# Side-chain replacements in a minibinder against flavodoxin

The target was a bacterial flavodoxin.

Target sequence: MDKVGIFYGSTTGDTETIAMSLASQLKNYDVDVYNVNSAAKEDVEAYDNLILASSTWGLGELQSDWIDFIEELKEVDLKNKKIALVGTGDQDMYADTFVDAIGIIYEELKASEAEFVGHYPSDTYDFSDSRALVDEKLIGLAIDNTNQSDLTETRIEEWCQGLF

Starting minibinder sequence: MSEEQERVLEELREALEELVKEYGAPEELAEELLKHYRAAIKRRPDLKEVKERALVYIEEFFEHNFG

This is the structural model for those sequences.
């Protein structure tokens, strides 16, 4: 069975919960879940299929553990790896920086030879700006349990189909 | 960092520490959250705007999570 590594950064637990839901949805994969605060770049190297998950904090910044981990990740040879991105946030409270964290991860890693997968339609969200918007699509899955919790299960199920 | 960036960072640290004390939050939370604003200060050119928005977001965070 193909392997998936999920690497998440979570301050209040919301992103951790989403990472666990993703793992349970990916039934055809051998899924391992890591908190980036205790992971190393060598853990990333073990997987060809990666899910990178971060909440957005501050004024559109990476979650605090991700701030440190992204520098290690830039040292990993990402050739032949598939990377899918998941962001968590509050599109009403932080409408001009919604899920900016996955936009930052994308920008930091886009010069790598990795294949980014799992772009998601932006049309069911109501935010004003995001660094995760590229060509009118989100570069990954955005989850808003504060304002759209009723959509989370469907978004996860839909996004995971054919992801890798 | 510049002197102005350092001043803004220290003002935000003081605000975070005061709110940690006021709400009885874990003492280490101030520095954990400050990492996010340190990143914003380094990236954004308008430090007055950073400070004003950061103070609003900090107050909203404590009100939402501890209020």
């Amino acid at each position: 069975m193909d392997k998936v590594g999920i690497f998440y950064g979570s301050t209040t637990g919301d992103t951790e919960t989403i990472a666990m839901s993703l793992a349970s949805q990916l039934k055809n994969y051998d899924v391992d879940v890591y908190n980036v605060n205790s992971a190393a770049k060598e853990d990333v190297e073990a997987y060809d299929n990666l899910i990178l998950a971060s909440s957005t904090w501050g004024l559109g910044e990476l979650q605090s553990d991700w701030i440190d981990f992204i520098e290690e990740l830039k040292e990993v040879d990402l050739k032949n790896k598939k990377i899918a991105l998941v962001g968590t946030g509050d599109q009403d409270m932080y409408a001009d920086t919604f899920v900016d964290a996955i936009g930052i991860i994308y920008e930091e890693l886009k010069a790598s030879e990795a294949e980014f997968v799992g772009h998601y339609p932006s049309d069911t969200y109501d935010f004003s700006d995001s660094r995760a918007l590229v060509d009118e699509k989100l570069i990954g899955l955005a989850i808003d349990n504060t304002n759209q919790s009723d959509l989370t299960e469907t978004r996860i199920e839909e996004w995971c189909q054919g992801l890798f | 960092m510049s002197e102005e960036q350092e001043r803004v960072l220290e003002e935000l640290r003081e605000a975070l520490e005061e709110l940690v004390k006021e709400y009885g939050a874990p003492e280490e939370l101030a520095e954990e959250l400050l990492k996010h604003y340190r990143a914003a200060i380094k990236r954004r050119p308008d430090l007055k705007e950073v400070k004003e928005r950061a103070l609003v977001y900090i107050e909203e965070f404590f009100e939402h999570n501890f209020g």

Every structure and every effect on binding described here was predicted by computer, not measured.

## Arg44 to Tyr, Ala54 to Ile and Phe61 to Leu

Replacing binder Arg44 with Tyr, Ala54 with Ile and Phe61 with Leu was predicted to be harmful. In the starting design, Arg44, in a loop, lay against target Leu59 and hydrogen-bonded to its backbone. On helix 3, Ala54 grazed the same leucine and Phe61 rested on target Trp57. The mutant could not be placed reliably on the target, so the cause remained open, and the starting sequence stayed as the working design.

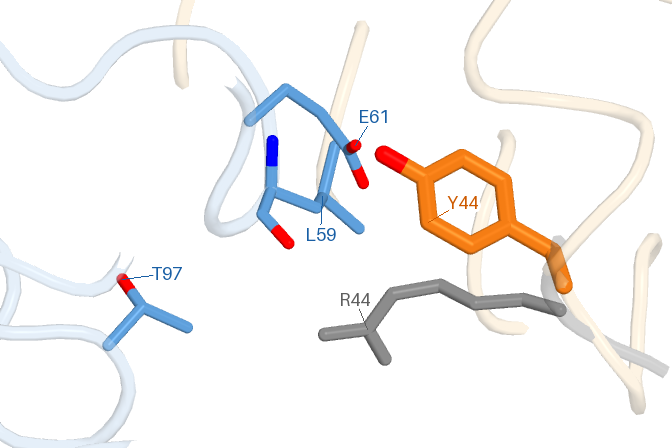
Arg44 to Tyr, overlaid on the earlier pose near target Leu59, Glu61 and Thr97, with the old side chain gray, the new one orange and the target's residues blue. The close-ups each come from a single predicted structure, whose polar contacts are dashed; a bond that most other predictions lack is treated as absent in the text.

## His36 to Val

Changing His36 to Val, on the binder's helix 2, brought a predicted gain. The histidine had lain against target Trp57, Gln63 and Ser64, with a hydrogen bond to the Ser64 backbone. Valine gave up that bond and fitted against Trp57, Glu61 and Ser64. Binder Lys35 now reached target Ile67, and binder Arg43 packed against target Glu61 and Ile104, though it lost a hydrogen bond to the Leu59 backbone. Removing the rigid ring may have let the helix settle more snugly. Val36 was carried forward.

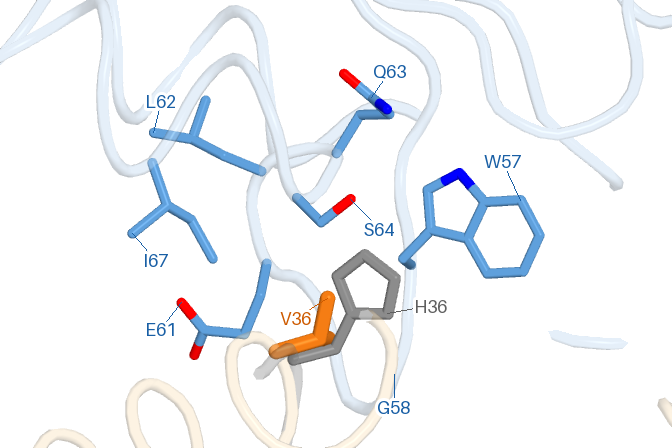
His36 to Val beside target Trp57, Glu61, Gln63 and Ser64.

## Glu60 to Asp and Phe61 to Ser

A mutant pairing Glu60 to Asp with Phe61 to Ser was predicted to be harmless, though no better. Binder position 60 stayed at the fringe, near target Met93. Ser61 only brushed target Tyr94 and lost the phenylalanine's contact with target Trp57, but binder Tyr57 shifted from target Leu59 onto that tryptophan. One aromatic ring may have covered for another. Neither replacement was kept.

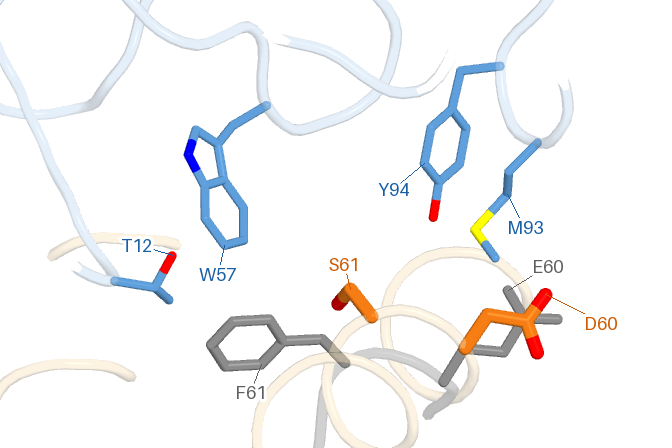
Phe61 to Ser and Glu60 to Asp near target Trp57, Met93 and Tyr94.

## Leu33 to Lys, Ala39 to Leu and Phe61 to Glu

A large predicted loss followed the replacement of Leu33 with Lys, Ala39 with Leu and Phe61 with Glu. Binder Leu33 and Phe61 had both covered target Trp57, while Ala39 sat against target Glu61. No dependable complex emerged. Charged groups are costly to bury against an indole ring, and leucine may have been too bulky for the alanine's place, but these explanations could not be separated.

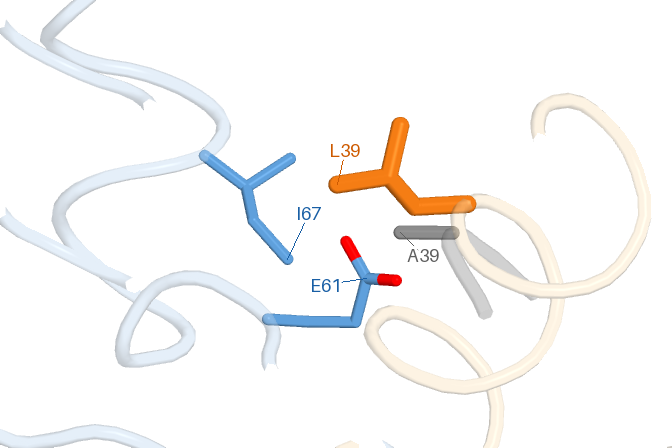
Ala39 to Leu near target Glu61 and Ile67.

## Ala40 to Ser and Glu60 to Asp

Together, Ala40 to Ser and Glu60 to Asp were predicted to be helpful. On binder helix 2, Ala40 had simply rested against target Leu59 and Glu61. Ser40 hydrogen-bonded to the Leu59 backbone and to Glu61, which also engaged the serine's own backbone. Binder Arg43 recovered its bond to Leu59 while losing its packing on Glu61 and Ile104, and Asp60 remained peripheral. A hydroxyl adds hydrogen bonding with little bulk, which plausibly suited this target loop, although the serine was not tested alone. Both replacements entered the working design.

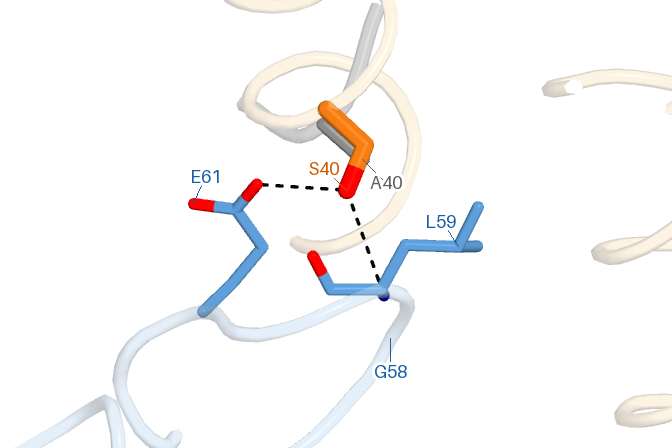
Ala40 to Ser beside target Gly58, Leu59 and Glu61.

## Arg43 to Asn, Arg44 to Phe and Ala54 to Val

The combination of Arg43 to Asn, Arg44 to Phe and Ala54 to Val was predicted to be very harmful. Binder Arg43 had formed a salt bridge with target Glu61 and hydrogen bonds to the backbone of Leu59 and Gly60. Arg44 had also bonded to Leu59, which Ala54 just touched. The mutant had no trustworthy binding position. Short, neutral asparagine and nonpolar phenylalanine probably could not stand in for long, charged hydrogen-bond donors.

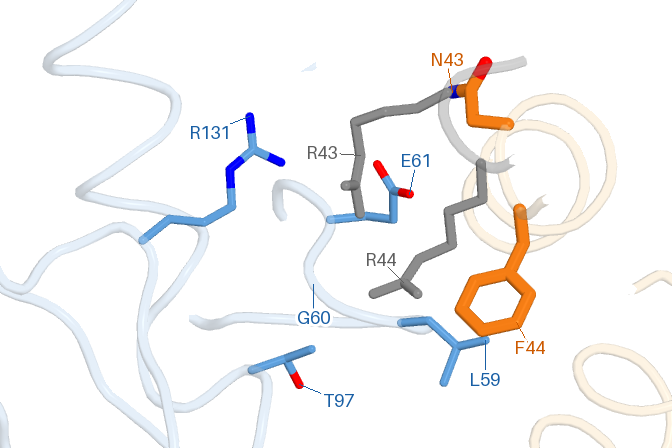
Arg43 to Asn and Arg44 to Phe near target Leu59, Gly60, Glu61 and Arg131.

## Arg43 to Tyr

On its own, Arg43 to Tyr produced a large predicted loss. The tyrosine made no lasting contact with the target, so the salt bridge to Glu61 and the bonds to the loop backbone disappeared, and binder Ala39 also came away from Glu61. Arginine had stood close to the like charge of target Arg131, but its favorable interactions apparently outweighed that repulsion.

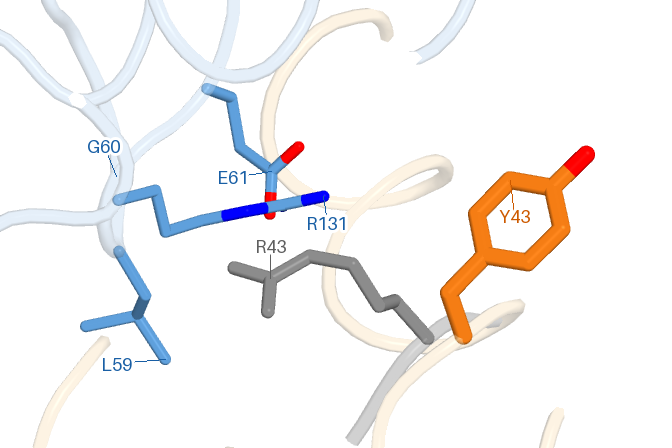
Arg43 to Tyr near target Leu59, Gly60, Glu61 and Arg131.

## Glu32 to Asp, Tyr37 to Met and Ala54 to Ser

The mutant carrying Glu32 to Asp, Tyr37 to Met and Ala54 to Ser showed a predicted gain. On binder helix 2, Glu32 had only skimmed target Thr11 and Ser64, whereas the shorter Asp32 settled against Ser64. Met37 abandoned the tyrosine's contacts with target Gly58 and Leu59, and Ser54, like alanine, just reached Leu59.

Binder Tyr57 gained a hydrogen bond to the Gly58 backbone, perhaps because the ring at position 37 had made way, and Arg43 returned to target Ile104. These changes seemed to offset the loss of the bonds from binder Ser40 and Arg43 to Leu59. All three replacements were adopted, their separate contributions unknown.

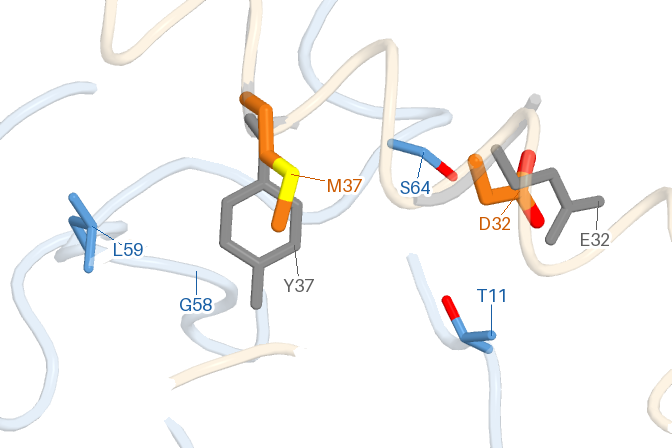
Glu32 to Asp and Tyr37 to Met near target Thr11, Gly58, Leu59 and Ser64.

## Leu19 to Lys, Glu28 to Ser and Val36 to Gln

Introducing Leu19 to Lys, Glu28 to Ser and Val36 to Gln was predicted to be helpful. Binder positions 19 and 28 had no persistent contact with the target before or after. Gln36 preserved the valine's packing against target Trp57 and Glu61 and added a hydrogen bond to the Leu62 backbone, a natural role for an amide on a flexible stem. Binder Lys35 gained a bond to the backbone of target Ser64, while Leu33 left Trp57. The contacts pointed to glutamine without isolating its effect, and this mutant became the working design.

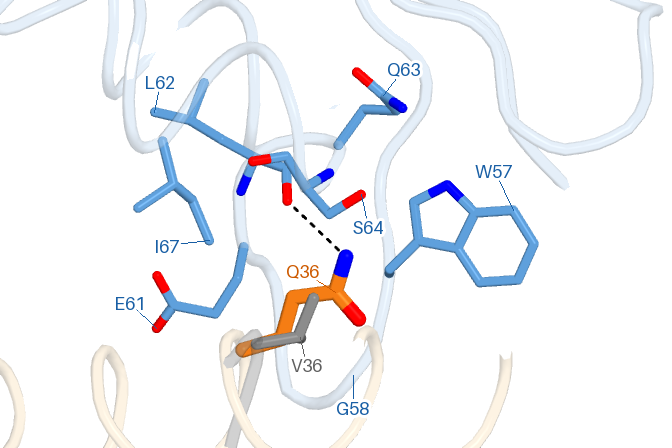
Val36 to Gln among target Trp57, Glu61, Leu62 and Ser64.

## Tyr57 to Ala and Phe61 to Ile

Replacing Tyr57 with Ala and Phe61 with Ile gave a large predicted loss. Binder Tyr57 had packed against target Gly58 and Tyr94 and hydrogen-bonded to the Gly58 backbone; alanine retained only the Tyr94 contact. Ile61 still met target Trp57. Binder Gln36 lost its bond to target Leu62, and the Ser40 backbone its bond to target Glu61, suggesting that trimming helix 3 also unsettled helix 2.

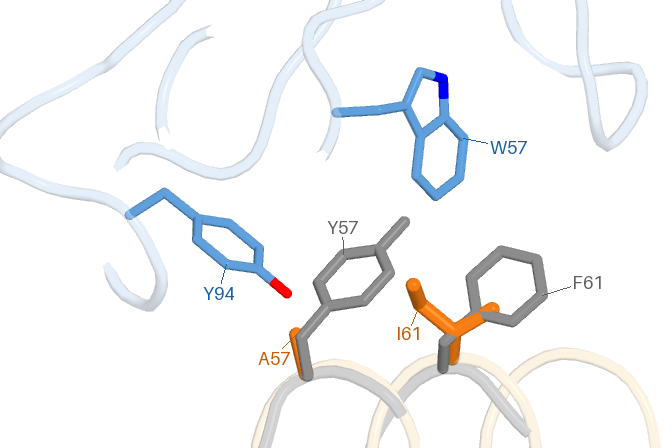
Tyr57 to Ala and Phe61 to Ile near target Trp57 and Tyr94, with the old binder overlaid on the new pose.

## Lys35 to Met, Arg43 to Trp and Tyr57 to Phe

Lys35 to Met, Arg43 to Trp and Tyr57 to Phe were jointly predicted to be very harmful, and the mutant's placement was uncertain. Binder Lys35 and Arg43 had formed salt bridges with target Asp68 and Glu61, respectively, and Tyr57 had bonded to the Gly58 backbone. Each new side chain offered nonpolar surface but lacked the original charge or hydroxyl, probably a poor exchange on this acidic face.

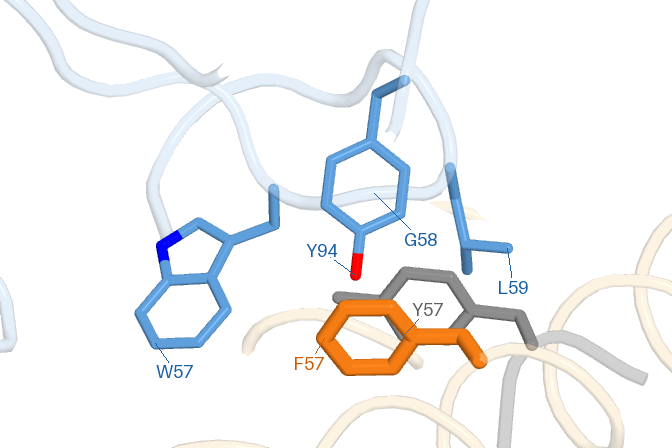
Tyr57 to Phe near target Trp57, Gly58, Leu59 and Tyr94.

## Arg43 to Gln, Val50 to Tyr and Arg53 to Glu

With Arg43 to Gln, Val50 to Tyr and Arg53 to Glu, the predicted loss was large. The binder shifted on the target. Gln43 lay against target Ile67 instead of pairing with Glu61, and Tyr50 lost the valine's slight contact with Leu59. Glu53 still touched Leu59 but could not maintain the arginine's salt bridge to target Asp96. Binder Lys35 found a new partner in target Asp65, which apparently did not make up for the missing arginines.

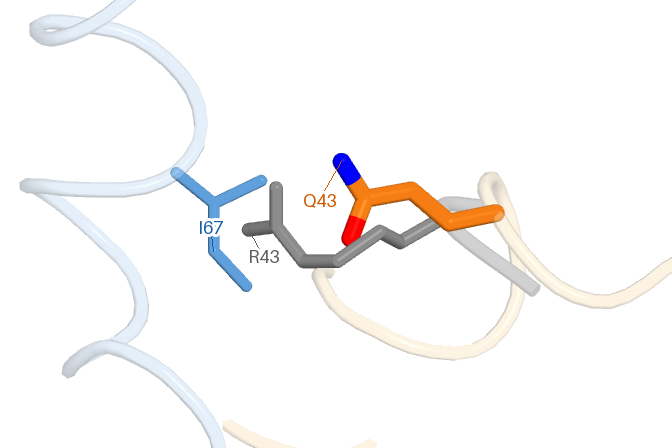
Arg43 to Gln near target Ile67, with the old binder overlaid on the new pose.

## Ser28 to Glu and Gln36 to Val

Returning Ser28 to Glu and Gln36 to Val was predicted to be harmful. Binder position 28 still made no stable contact. Val36 packed against target Trp57, Glu61 and Ser64 but could not bond to the Leu62 backbone, and binder Lys35 lost its bond to Ser64. Because Lys19 remained, it evidently did not explain the earlier gain by itself. This strengthened the case for Gln36, without excluding an indirect effect of Ser28.

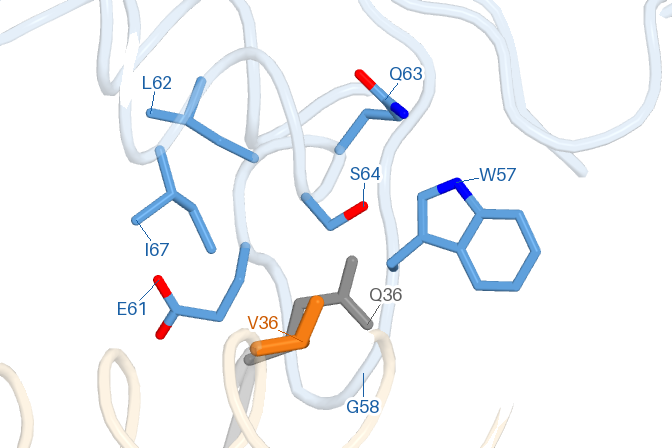
Gln36 to Val among target Trp57, Glu61, Leu62 and Ser64.

## Arg43 to Tyr alongside Gln36

Made in the working design that now carried Gln36, Arg43 to Tyr was again predicted to be very harmful. Here the binder's arginine paired with target Glu61 and lay along Ile104, and with tyrosine no credible complex was found. Since the arginine's bonds to the loop backbone were already absent from this working design, its charge and reach seemed to be what mattered.

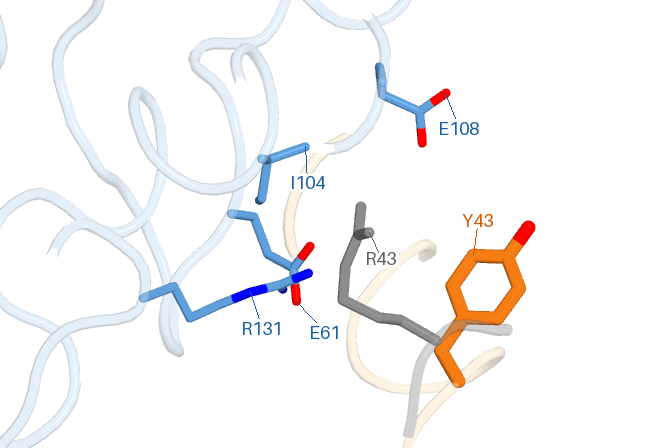
Arg43 to Tyr near target Glu61, Ile104, Glu108 and Arg131.

## Asp32 to Tyr and Arg43 to Tyr

Combining Asp32 to Tyr with Arg43 to Tyr led to a large predicted loss and no reliable binding position. Binder Asp32 had nestled against target Ser64 and hydrogen-bonded to it, an arrangement that a bulky ring might disturb. However, removing Arg43 and its salt bridge to target Glu61 was already enough for such a result, so little could be learned about position 32.

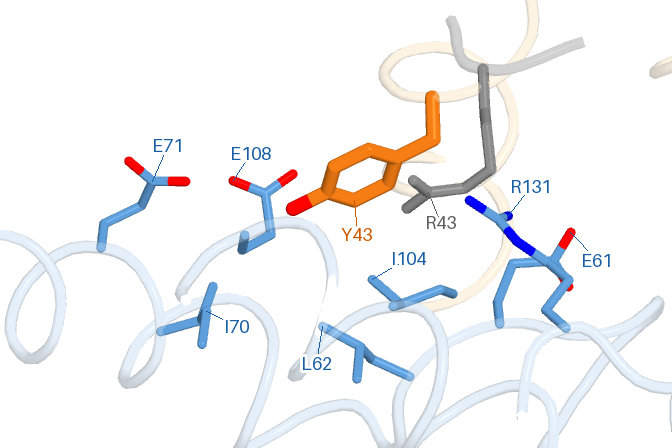
Arg43 to Tyr near target Glu61, Leu62, Ile104 and Arg131.

## Gln36 to His, Tyr57 to Phe and Phe61 to Met

The set Gln36 to His, Tyr57 to Phe and Phe61 to Met was predicted to be very harmful. Much packing survived: all three new binder side chains touched target Trp57, and Phe57 still met Gly58 and Tyr94. Yet His36 lacked the hydrogen bond to the target's Leu62 backbone, and Phe57 the one to Gly58. Binder Asp32 and Lys35 also lost their bonds to target Ser64. Packing alone appeared insufficient.

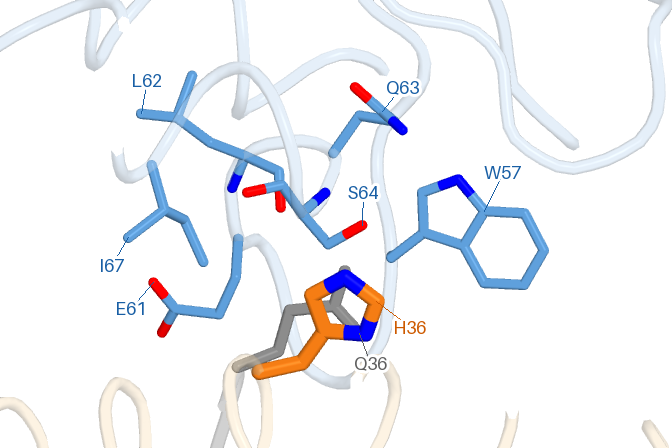
Gln36 to His among target Trp57, Glu61, Leu62 and Ser64.

## Lys35 to Glu and Gln36 to Asn

Changing Lys35 to Glu and Gln36 to Asn resulted in a large predicted loss. Binder Lys35 had paired with target Asp68, rested on Ile67 and bonded to the Ser64 backbone, whereas Glu35 merely grazed Ile67. Asn36 kept the bond to target Leu62 but no longer reached Trp57. Both reversing a charge near Asp68 and shortening the amide side chain could have contributed.

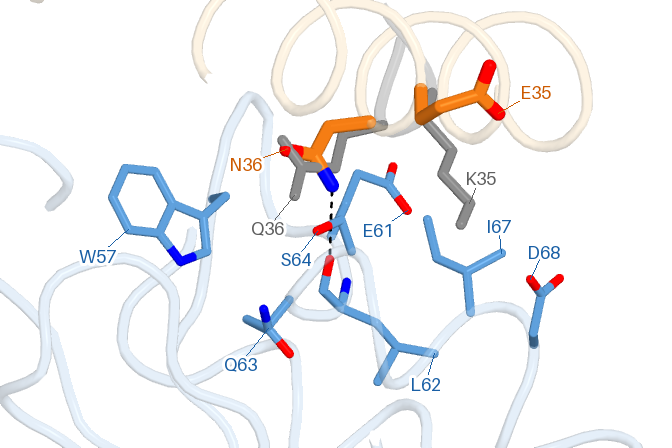
Gln36 to Asn and Lys35 to Glu near target Trp57, Leu62, Ile67 and Asp68.

## Gln36 to Glu and Arg44 to Glu

Gln36 to Glu together with Arg44 to Glu was predicted to be very harmful, leaving the complex poorly defined. Binder Gln36 and Arg44 had hydrogen-bonded to the target backbone at Leu62 and Leu59, respectively. Glutamate resembles glutamine in shape, but its charged side chain cannot donate a hydrogen bond, and the added negative charge was probably unwelcome near target Glu61.

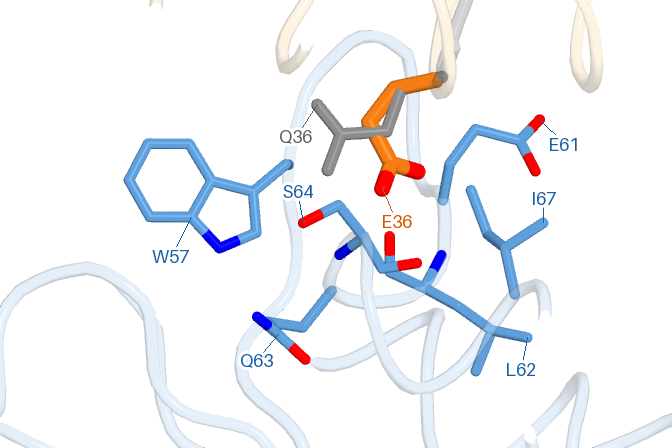
Gln36 to Glu, overlaid on the earlier pose near target Trp57, Glu61 and Leu62.

## Tyr57 to His

The single replacement Tyr57 to His caused a large predicted loss. Histidine kept a hydrogen bond to the target's Gly58 backbone and the contact with Tyr94, but packed against Leu59 instead of Gly58. On helix 2, binder Gln36 lost its packing on target Glu61, the Ser40 backbone its bond to that glutamate, and Arg43 its contact with Ile104. The shorter side chain may have kept its bond at the expense of the fit elsewhere.

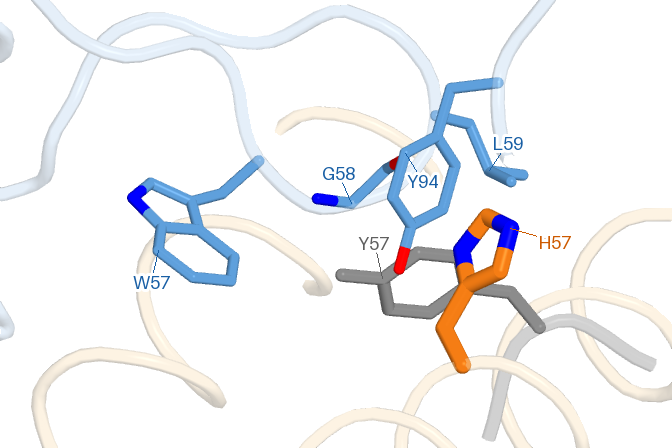
Tyr57 to His near target Trp57, Gly58, Leu59 and Tyr94.

## The final design

The best design overall was the mutant that introduced Lys19, Ser28 and Gln36, and it also carried Asp32, Met37, Ser40, Ser54 and Asp60. Its interface was modelled with confidence and represented a large predicted gain over the start.

Final sequence: MSEEQERVLEELREALEEKVKEYGAPESLAEDLLKQMRASIKRRPDLKEVKERSLVYIEDFFEHNFG

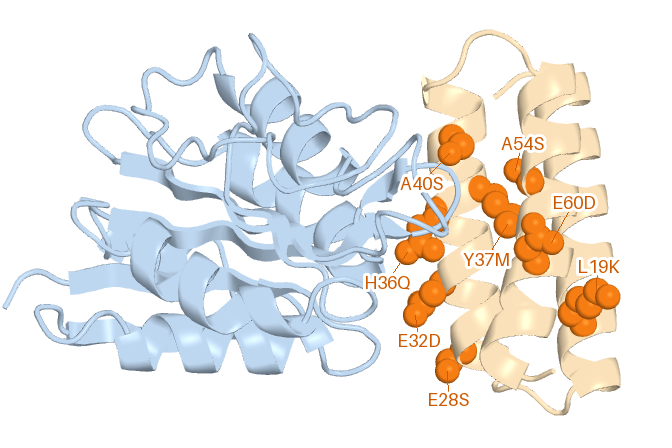
The final complex, with flavodoxin pale blue, the binder pale orange and the side chains that differ from the start as orange spheres.

## What this flavodoxin wants from a binder

The predictions favored long, positive side chains facing the target's acids: binder Arg43 at Glu61, Lys35 at Asp68 and Arg53 at Asp96. The evidence was firmest for Arg43, since the others were changed only in combinations.

They also favored well-placed hydrogen bonds along the target's stretch from Gly58 to Ser64. Binder position 57 was best served by tyrosine, which bonded to Gly58 and packed against Tyr94, and for which histidine was a poor substitute. Position 36 appeared to suit a neutral amide long enough to touch both Trp57 and the Leu62 backbone. Small polar residues fitted at position 40, against Glu61, and position 32, against Ser64, while Arg44 held the Leu59 backbone. Binder Phe61 covered target Trp57, but seemed dispensable when another ring could take over.

The predictions argued against removing the binder's positive charges, adding acids opposite the target's own, shrinking Tyr57, and trading hydrogen-bonding groups for nonpolar bulk.